Engineer: An asparagine on a target helix sits where two loops of the starting nanobody meet. The target is small, acid-soluble spore protein I from Bacillales.

Target: MDLDLRKAVIHNVKEDTQDQLKDTIVDAIQRGEEKMLPGLGVLFEVIWNHADTQEQKMMLETLEQGLSQA

Starting nanobody: AVQLQASGGGFVQPGGSLRLSCAASGFTIRYKGIGWFRQAPGKEREFVSYISWSGGETYYADSVKGRFTISRDNSKNTVYLQMNSLRAEDTATYYCAKIKGVVGSFNASSYRYWGQGTQVTVSS

Computed backbone of the complex, before any changes:
């Protein structure tokens, strides 16, 4: 893995508004290519590391629900 | 506001050369991939070239491969498109834009920060 990939993903979206971040995430999901997965992973990492305990619980509940429907 | 502005277009004879510049304002191009697209009247915007955030990957449309060269200069916050051996078919408005993530695409829908284009006219 490129040691700069985390930095590149983070800095790539630093100027994005919340609506633009949503659009970036949706574009990555809709393209569906394996190459999109590391970027989504880095964004999830950022969200997780900056979330408090209640926010993390909500994310886990949503993930668990989503996995049960997959 | 965050923008990418293309410049450097003009009138040129077939076989001539032009260098287009894509200058960013409101953000740094470091860690960002940039694509060039062009649109002729009555046609859809088409992919021309892409350079990755690191500069390590470059892609070209088949119609321009061997004639156009994309490069980046992060210190000048600018991406360049060197266009050599220009043909009448290269006549178009050229636009640059930022890829939404870090992986390039041939599809304009994956890009943002479209600015005004620059006109390139190749005519004898």
């Amino acid at each position: 893995m490129d040691l700069d990939l985390r930095k590149a993903v983070i800095h790539n979206v630093k100027e994005d508004t919340q609506d633009q971040l949503k659009d970036t995430i949706v574009d990555a999901i809709q393209r569906g290519e394996e190459k999109m997965l590391p970027g989504l992973g880095v964004l999830f990492e950022v969200i997780w590391n900056h979330a408090d305990t209640q926010e993390q619980k909500m994310m886990l509940e949503t993930l668990e629900q989503g996995l049960s429907q997959a | 506001a965050v923008q990418l502005q293309a410049s450097g277009g003009g009138f040129v004879q077939p076989g001539g050369s032009l260098r287009l510049s894509c200058a960013a304002s409101g953000f740094t191009i470091r860690y960002k991939g940039i694509g060039w697209f062009r649109q002729a009247p009555g046609k859809e915007r088409e992919f021309v070239s892409y350079i990755s955030w690191s500069g390590g990957e470059t892609y070209y449309a088949d119609s321009v491969k061997g004639r156009f060269t994309i490069s980046r200069d992060n210190s000048k916050n600018t991406v360049y498109l060197q266009m050599n051996s220009l043909r009448a078919e290269d006549t178009a408005t050229y636009y640059c834009a930022k890829i939404k993530g870090v992986v390039g695409s041939f599809n304009a829908s994956s890009y943002r920060y479209w600015g005004q284009g620059t006109q390139v006219t190749v005519s004898s």

Analyst: That is target Asn12, touched by the binder's CDR1 and CDR3. Numbering is sequential along each chain, not an antibody scheme. Every structure and effect on binding here is computed, not measured. Each step is compared with the reference, the best design so far.

Engineer: Does T28N/K98H raise, lower or preserve predicted binding?

Analyst: It lowers it sharply. Binder Lys98 in CDR3 hydrogen-bonds to the backbone and side chain of target Asn12, while Thr28 in CDR1 has no steady contact. The variant cannot be placed reliably. Losing lysine's reach is a plausible cause, but neither mutation is isolated.

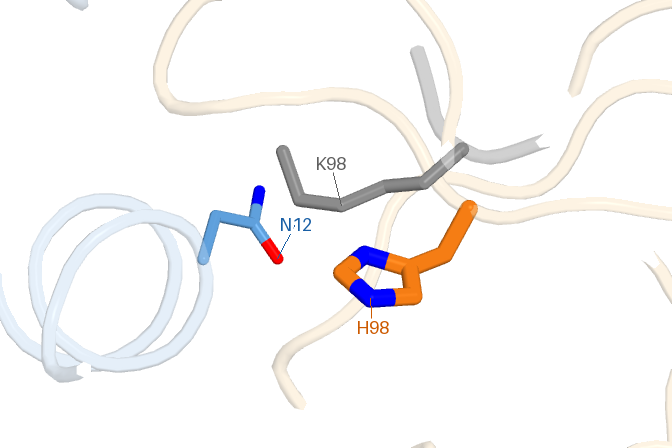
K98H beside target Asn12, with the old side chain gray, the new one orange and target residues blue. Here and below, any dashes link polar atoms that lie close in one sampled model; a bond that most other predictions lack is treated as absent in the text.

Engineer: With K32Y, would you expect a stronger or weaker binder?

Analyst: Much weaker. Lys32 in CDR1 forms a salt bridge with target Glu15, bonds to the His11 backbone and rests against Asn12. Tyrosine leaves no dependable pose, perhaps because a neutral ring cannot replace that charge pairing.

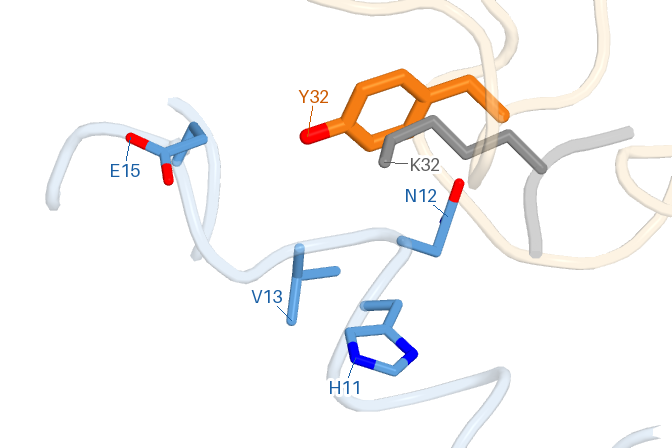
K32Y with target His11, Asn12, Val13 and Glu15.

Engineer: Is G101N predicted to bind more strongly or weakly than the reference?

Analyst: More strongly, so it is carried forward. Gly101 in CDR3 offers a backbone hydrogen bond to target Asn12. Asparagine instead bonds to target Asp27 and the Thr24 backbone and lies against Ala28 and Met36, apparently filling a partly polar space. Binder Val103 also gains packing against target Arg31.

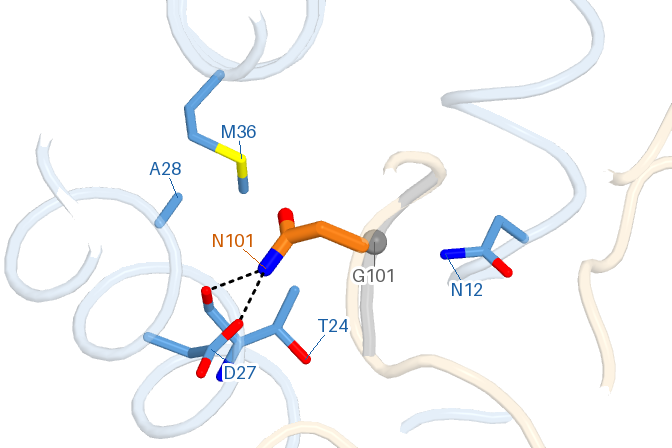
G101N with target Asn12, Thr24, Asp27, Ala28 and Met36.

Engineer: What does G104P do to predicted binding?

Analyst: It preserves it, and the reference stays. Proline keeps this CDR3 position's backbone hydrogen bond to target Arg31. Binder Tyr113 loses its bond to target Asp16 without evident cost.

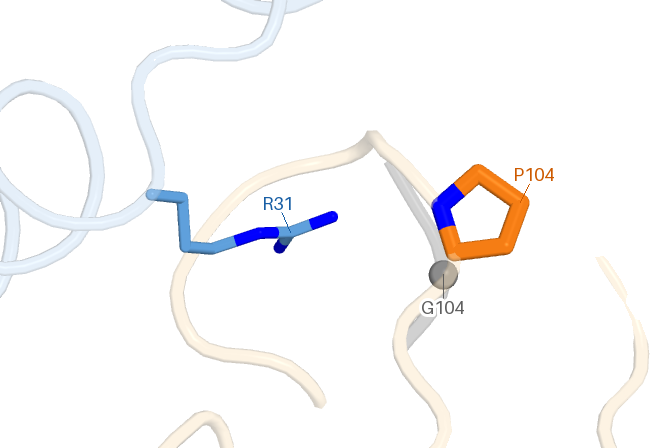
G104P beside target Arg31.

Engineer: If S105Y were made, would you expect stronger or weaker binding?

Analyst: Far weaker. Ser105 in CDR3 only grazes target Arg31, yet tyrosine leaves the binding arrangement uncertain. The ring may crowd the loop, but the contacts do not explain the loss.

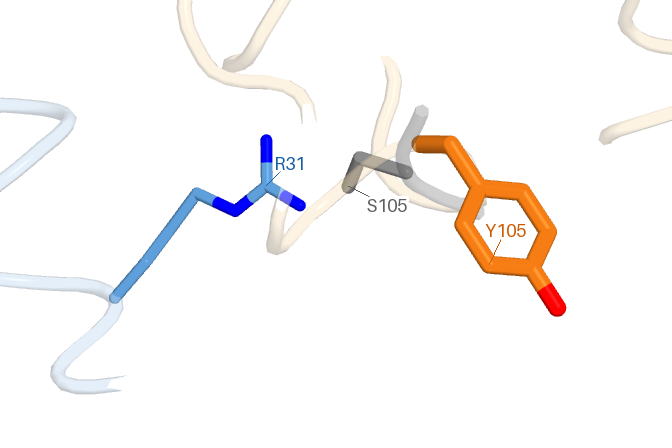
S105Y laid onto the earlier design's pose, beside target Arg31.

Engineer: Is W53S a stronger or weaker predicted binder than the reference?

Analyst: Weaker. Trp53 in CDR2 covers target Leu3, Asp4, Leu5 and Ala8, whereas serine scarcely reaches Ala8. That patch seems to reward a broad, largely nonpolar side chain.

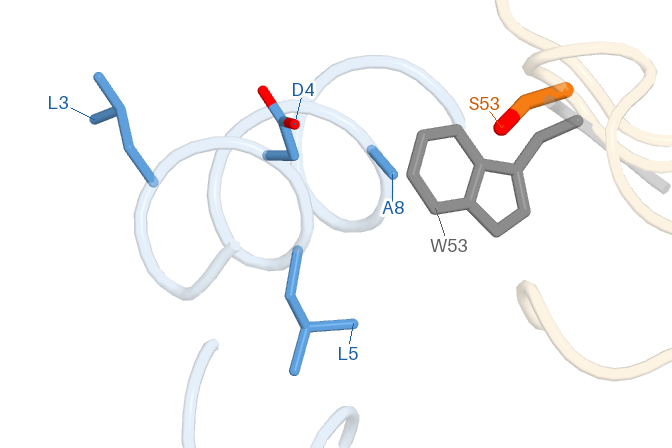
W53S with target Leu3, Asp4, Leu5 and Ala8.

Engineer: Does G104I raise, lower or preserve modelled binding?

Analyst: It preserves it, so glycine stays. As with proline, the backbone bond to target Arg31 survives and binder Tyr113 loses its bond to target Asp16. The added hydrocarbon finds no new partner.

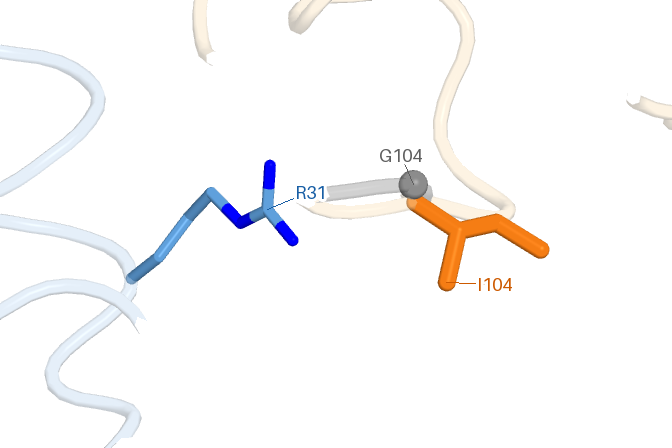
G104I beside target Arg31.

Engineer: Would you expect Y31T/Y113F to give a stronger or weaker binder?

Analyst: Weaker. Tyr31 in CDR1 lies across target Lys7, Ala8 and His11, while threonine merely brushes His11 and Asn12. In CDR3, Phe113 trades the hydrogen bond to target Asp16 for packing against Gln20. Earlier steps tolerate losing that bond, which points toward Tyr31 without proving it.

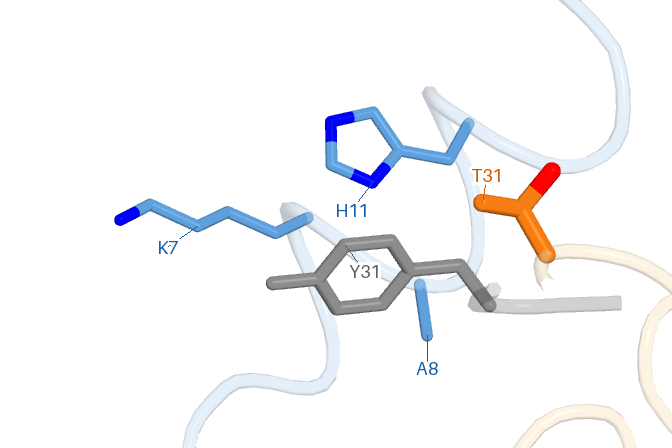
Y31T with target Lys7, Ala8 and His11.

Engineer: Is V102Y/S109I stronger or weaker than the reference?

Analyst: About on par in the prediction, and not kept. Val102 in CDR3 touches target Val9 and Asn12. Tyrosine reaches Leu5, Val9 and Gly39 and bonds to the Lys35 and Gly39 backbones. Binder Ile109 loses serine's faint contact with target Asp27, and Tyr113 again loses its Asp16 bond. Gains and losses may cancel.

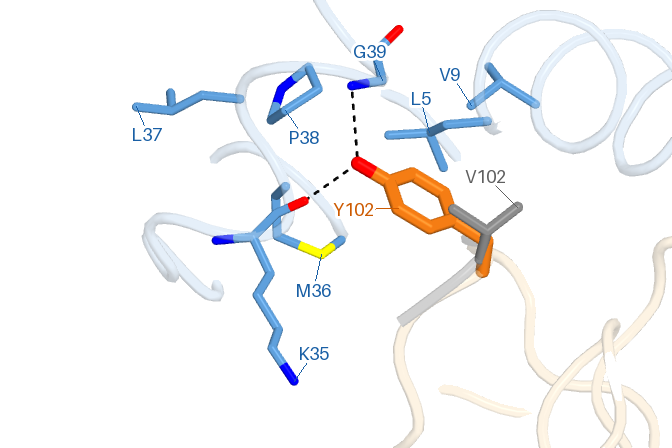
V102Y with target residues including Leu5, Val9, Lys35 and Gly39.

Engineer: How does V103N/S105F affect predicted binding?

Analyst: It lowers it greatly. Val103 in CDR3 nestles against target Arg31, Lys35 and Met36, its backbone bonding to Arg31, which binder Ser105 skims. No convincing pose remains. Polarity at 103 or another ring at 105 could be responsible.

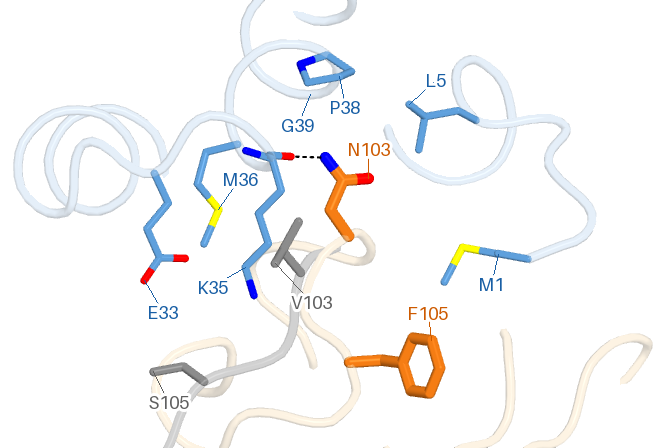
V103N/S105F with target residues including Glu33, Lys35 and Met36.

Engineer: With W53H/S54F, would you expect stronger or weaker binding?

Analyst: Much weaker. In CDR2, Trp53 spans target Leu3, Asp4, Leu5 and Ala8, and Ser54 touches Leu3. The variant has no reliable placement. A smaller, more polar ring and a bulkier neighbor may each spoil the fit.

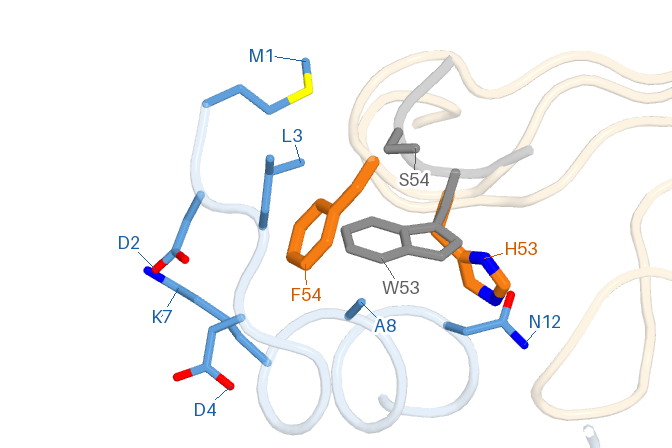
W53H/S54F with target residues including Leu3, Asp4 and Ala8.

Engineer: Is G104E predicted to be stronger or weaker than the reference?

Analyst: Far weaker. Glycine's backbone bonds to target Arg31, but glutamate yields no trustworthy pose. Since proline and isoleucine are tolerated, charge is a likelier cause than bulk, despite the target's positive Arg31 and Lys35 nearby.

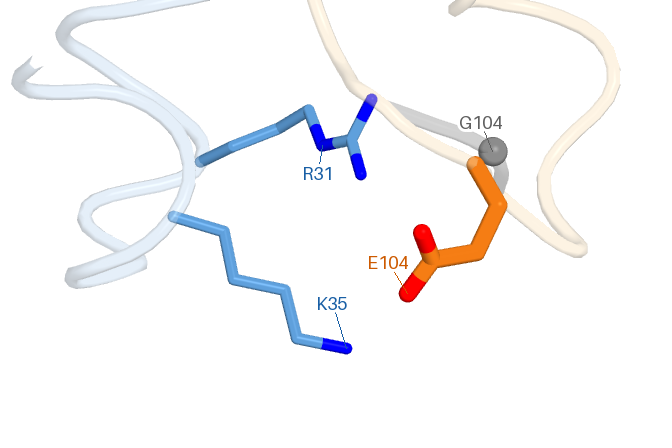
G104E laid onto the earlier design's pose, with target Arg31 and Lys35.

Engineer: Does R112H raise, lower or preserve predicted binding?

Analyst: It raises it, and joins the reference. Arg112 in CDR3 forms salt bridges with target Asp16 and Asp23 and bonds to Thr24 and the Gln20 backbone. Histidine only brushes Asp16, Gln20 and Thr24. Binder Lys100 loses its salt bridge to target Asp23 but gains packing against Thr24, and binder Tyr113 gains a bond to the Asp16 backbone. The neighbors may settle better, though the contacts alone do not explain the gain.

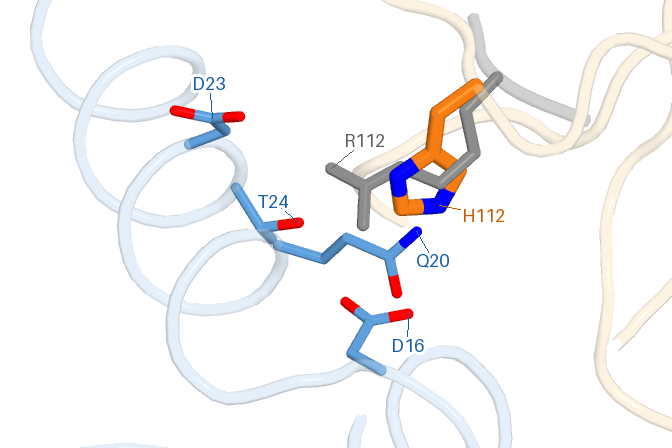
R112H with target Asp16, Gln20, Asp23 and Thr24.

Engineer: If S110G were made, would you expect a stronger or weaker binder?

Analyst: Much weaker. Ser110 in CDR3 hydrogen-bonds to target Asp27, and with glycine the pose becomes uncertain. Removing the hydroxyl and loosening the loop could both matter.

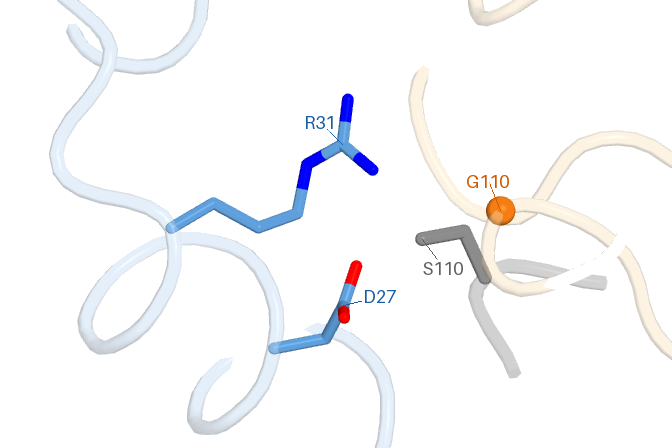
S110G with target Asp27 and Arg31.

Engineer: Is I99A/V102L stronger or weaker than the reference?

Analyst: Stronger in the prediction, and both CDR3 mutations are kept. Leu102 retains valine's contacts with target Val9 and Asn12 and adds Ala8. Binder Ile99 grazes target Asn12 and Arg31, alanine only Asn12. Leucine may cover the helix better, but the credit cannot be separated.

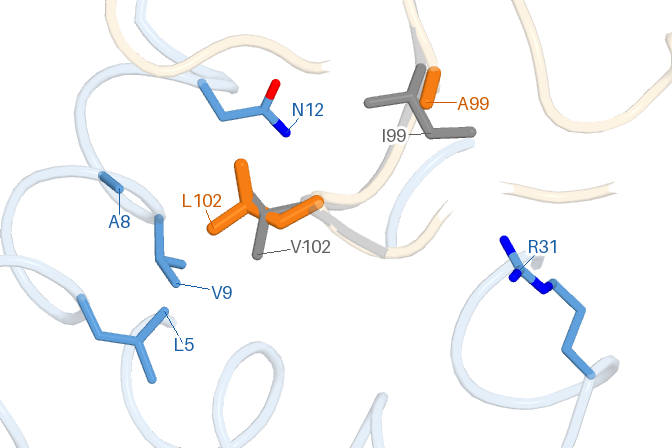
I99A/V102L with target Leu5, Ala8, Val9, Asn12 and Arg31.

Engineer: What does A99S do to modelled binding?

Analyst: It preserves it, and alanine stays. Either residue hardly meets target Asn12, so the hydroxyl appears to add nothing.

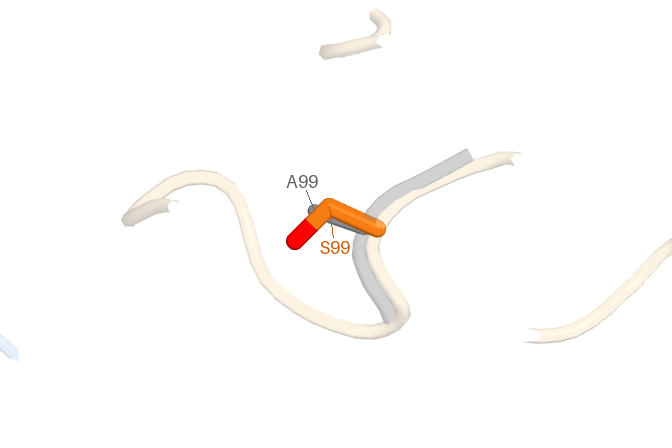
A99S, with no target residue close enough to draw.

Engineer: Would you expect H112N to bind more strongly or weakly?

Analyst: Neither, and histidine stays. Asparagine keeps light contact with target Asp16 and Thr24 and loses that with Gln20, suggesting this position needs no firm grip.

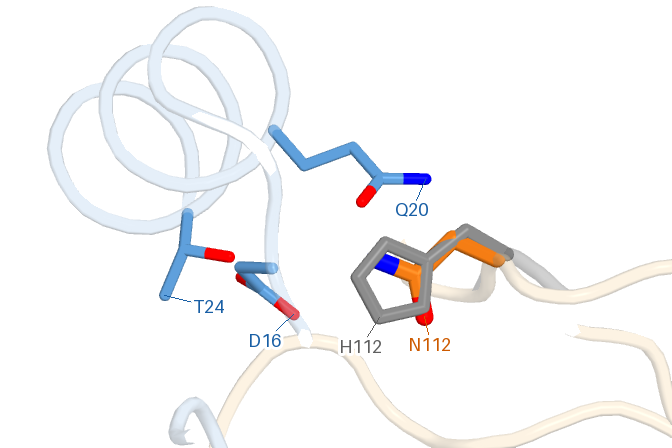
H112N with target Asp16, Gln20 and Thr24.

Engineer: Is K98R a stronger or weaker predicted binder than the reference?

Analyst: Far weaker. Arginine keeps the bond to the target's Asn12 backbone but exchanges the one to its side chain for a salt bridge with Asp16. Binder Lys100 swaps packing against target Thr24 for a backbone hydrogen bond, and binder Tyr113 leaves the Asp16 backbone and bonds to Gln20. With charge unchanged, lysine's fit to Asn12 probably matters.

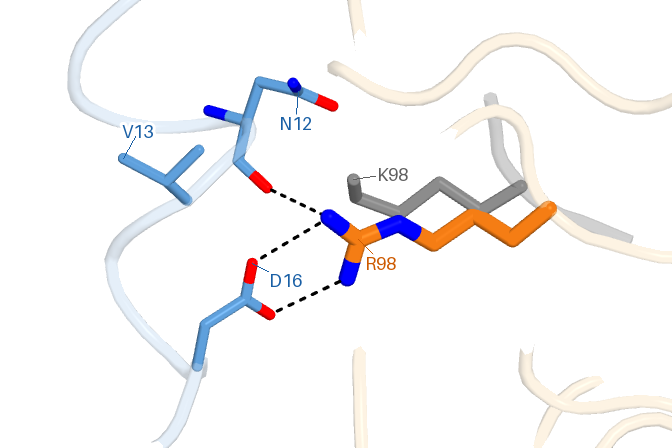
K98R with target Asn12, Val13 and Asp16.

Engineer: Which design comes out best overall?

Analyst: The one carrying I99A/G101N/V102L/R112H. It is predicted to bind far better than the start, with moderate confidence in its interface.

Final nanobody: AVQLQASGGGFVQPGGSLRLSCAASGFTIRYKGIGWFRQAPGKEREFVSYISWSGGETYYADSVKGRFTISRDNSKNTVYLQMNSLRAEDTATYYCAKAKNLVGSFNASSYHYWGQGTQVTVSS

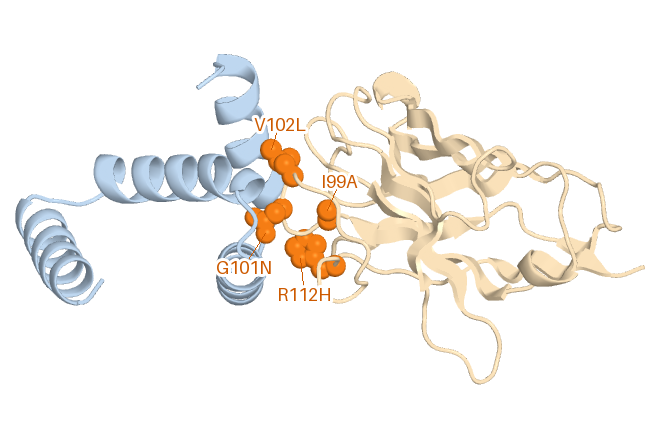
The final complex, with the target pale blue, the binder pale orange and side chains that differ from the start as orange spheres.

Engineer: What does this target want from a binder?

Analyst: The predictions favor binder Lys32 and Lys98 around target Asn12, with Lys32 also pairing with Glu15, and small polar Asn101 and Ser110 bonding to target Asp27. For packing, they favor a broad ring at binder 53 and, judging from paired mutations, Tyr31, Leu102 near target Ala8 and Val9, and Val103 against target Lys35 and Met36.

Binder position 99 accepts alanine or serine, 112 does better with histidine or asparagine than arginine, and 104 accepts glycine, proline or isoleucine. The predictions argue against glutamate at 104, aromatic rings at 105, glycine at 110 and arginine at 98. Although the site offers several acidic residues, they favor well-placed hydrogen bonds and close packing over simply adding salt bridges.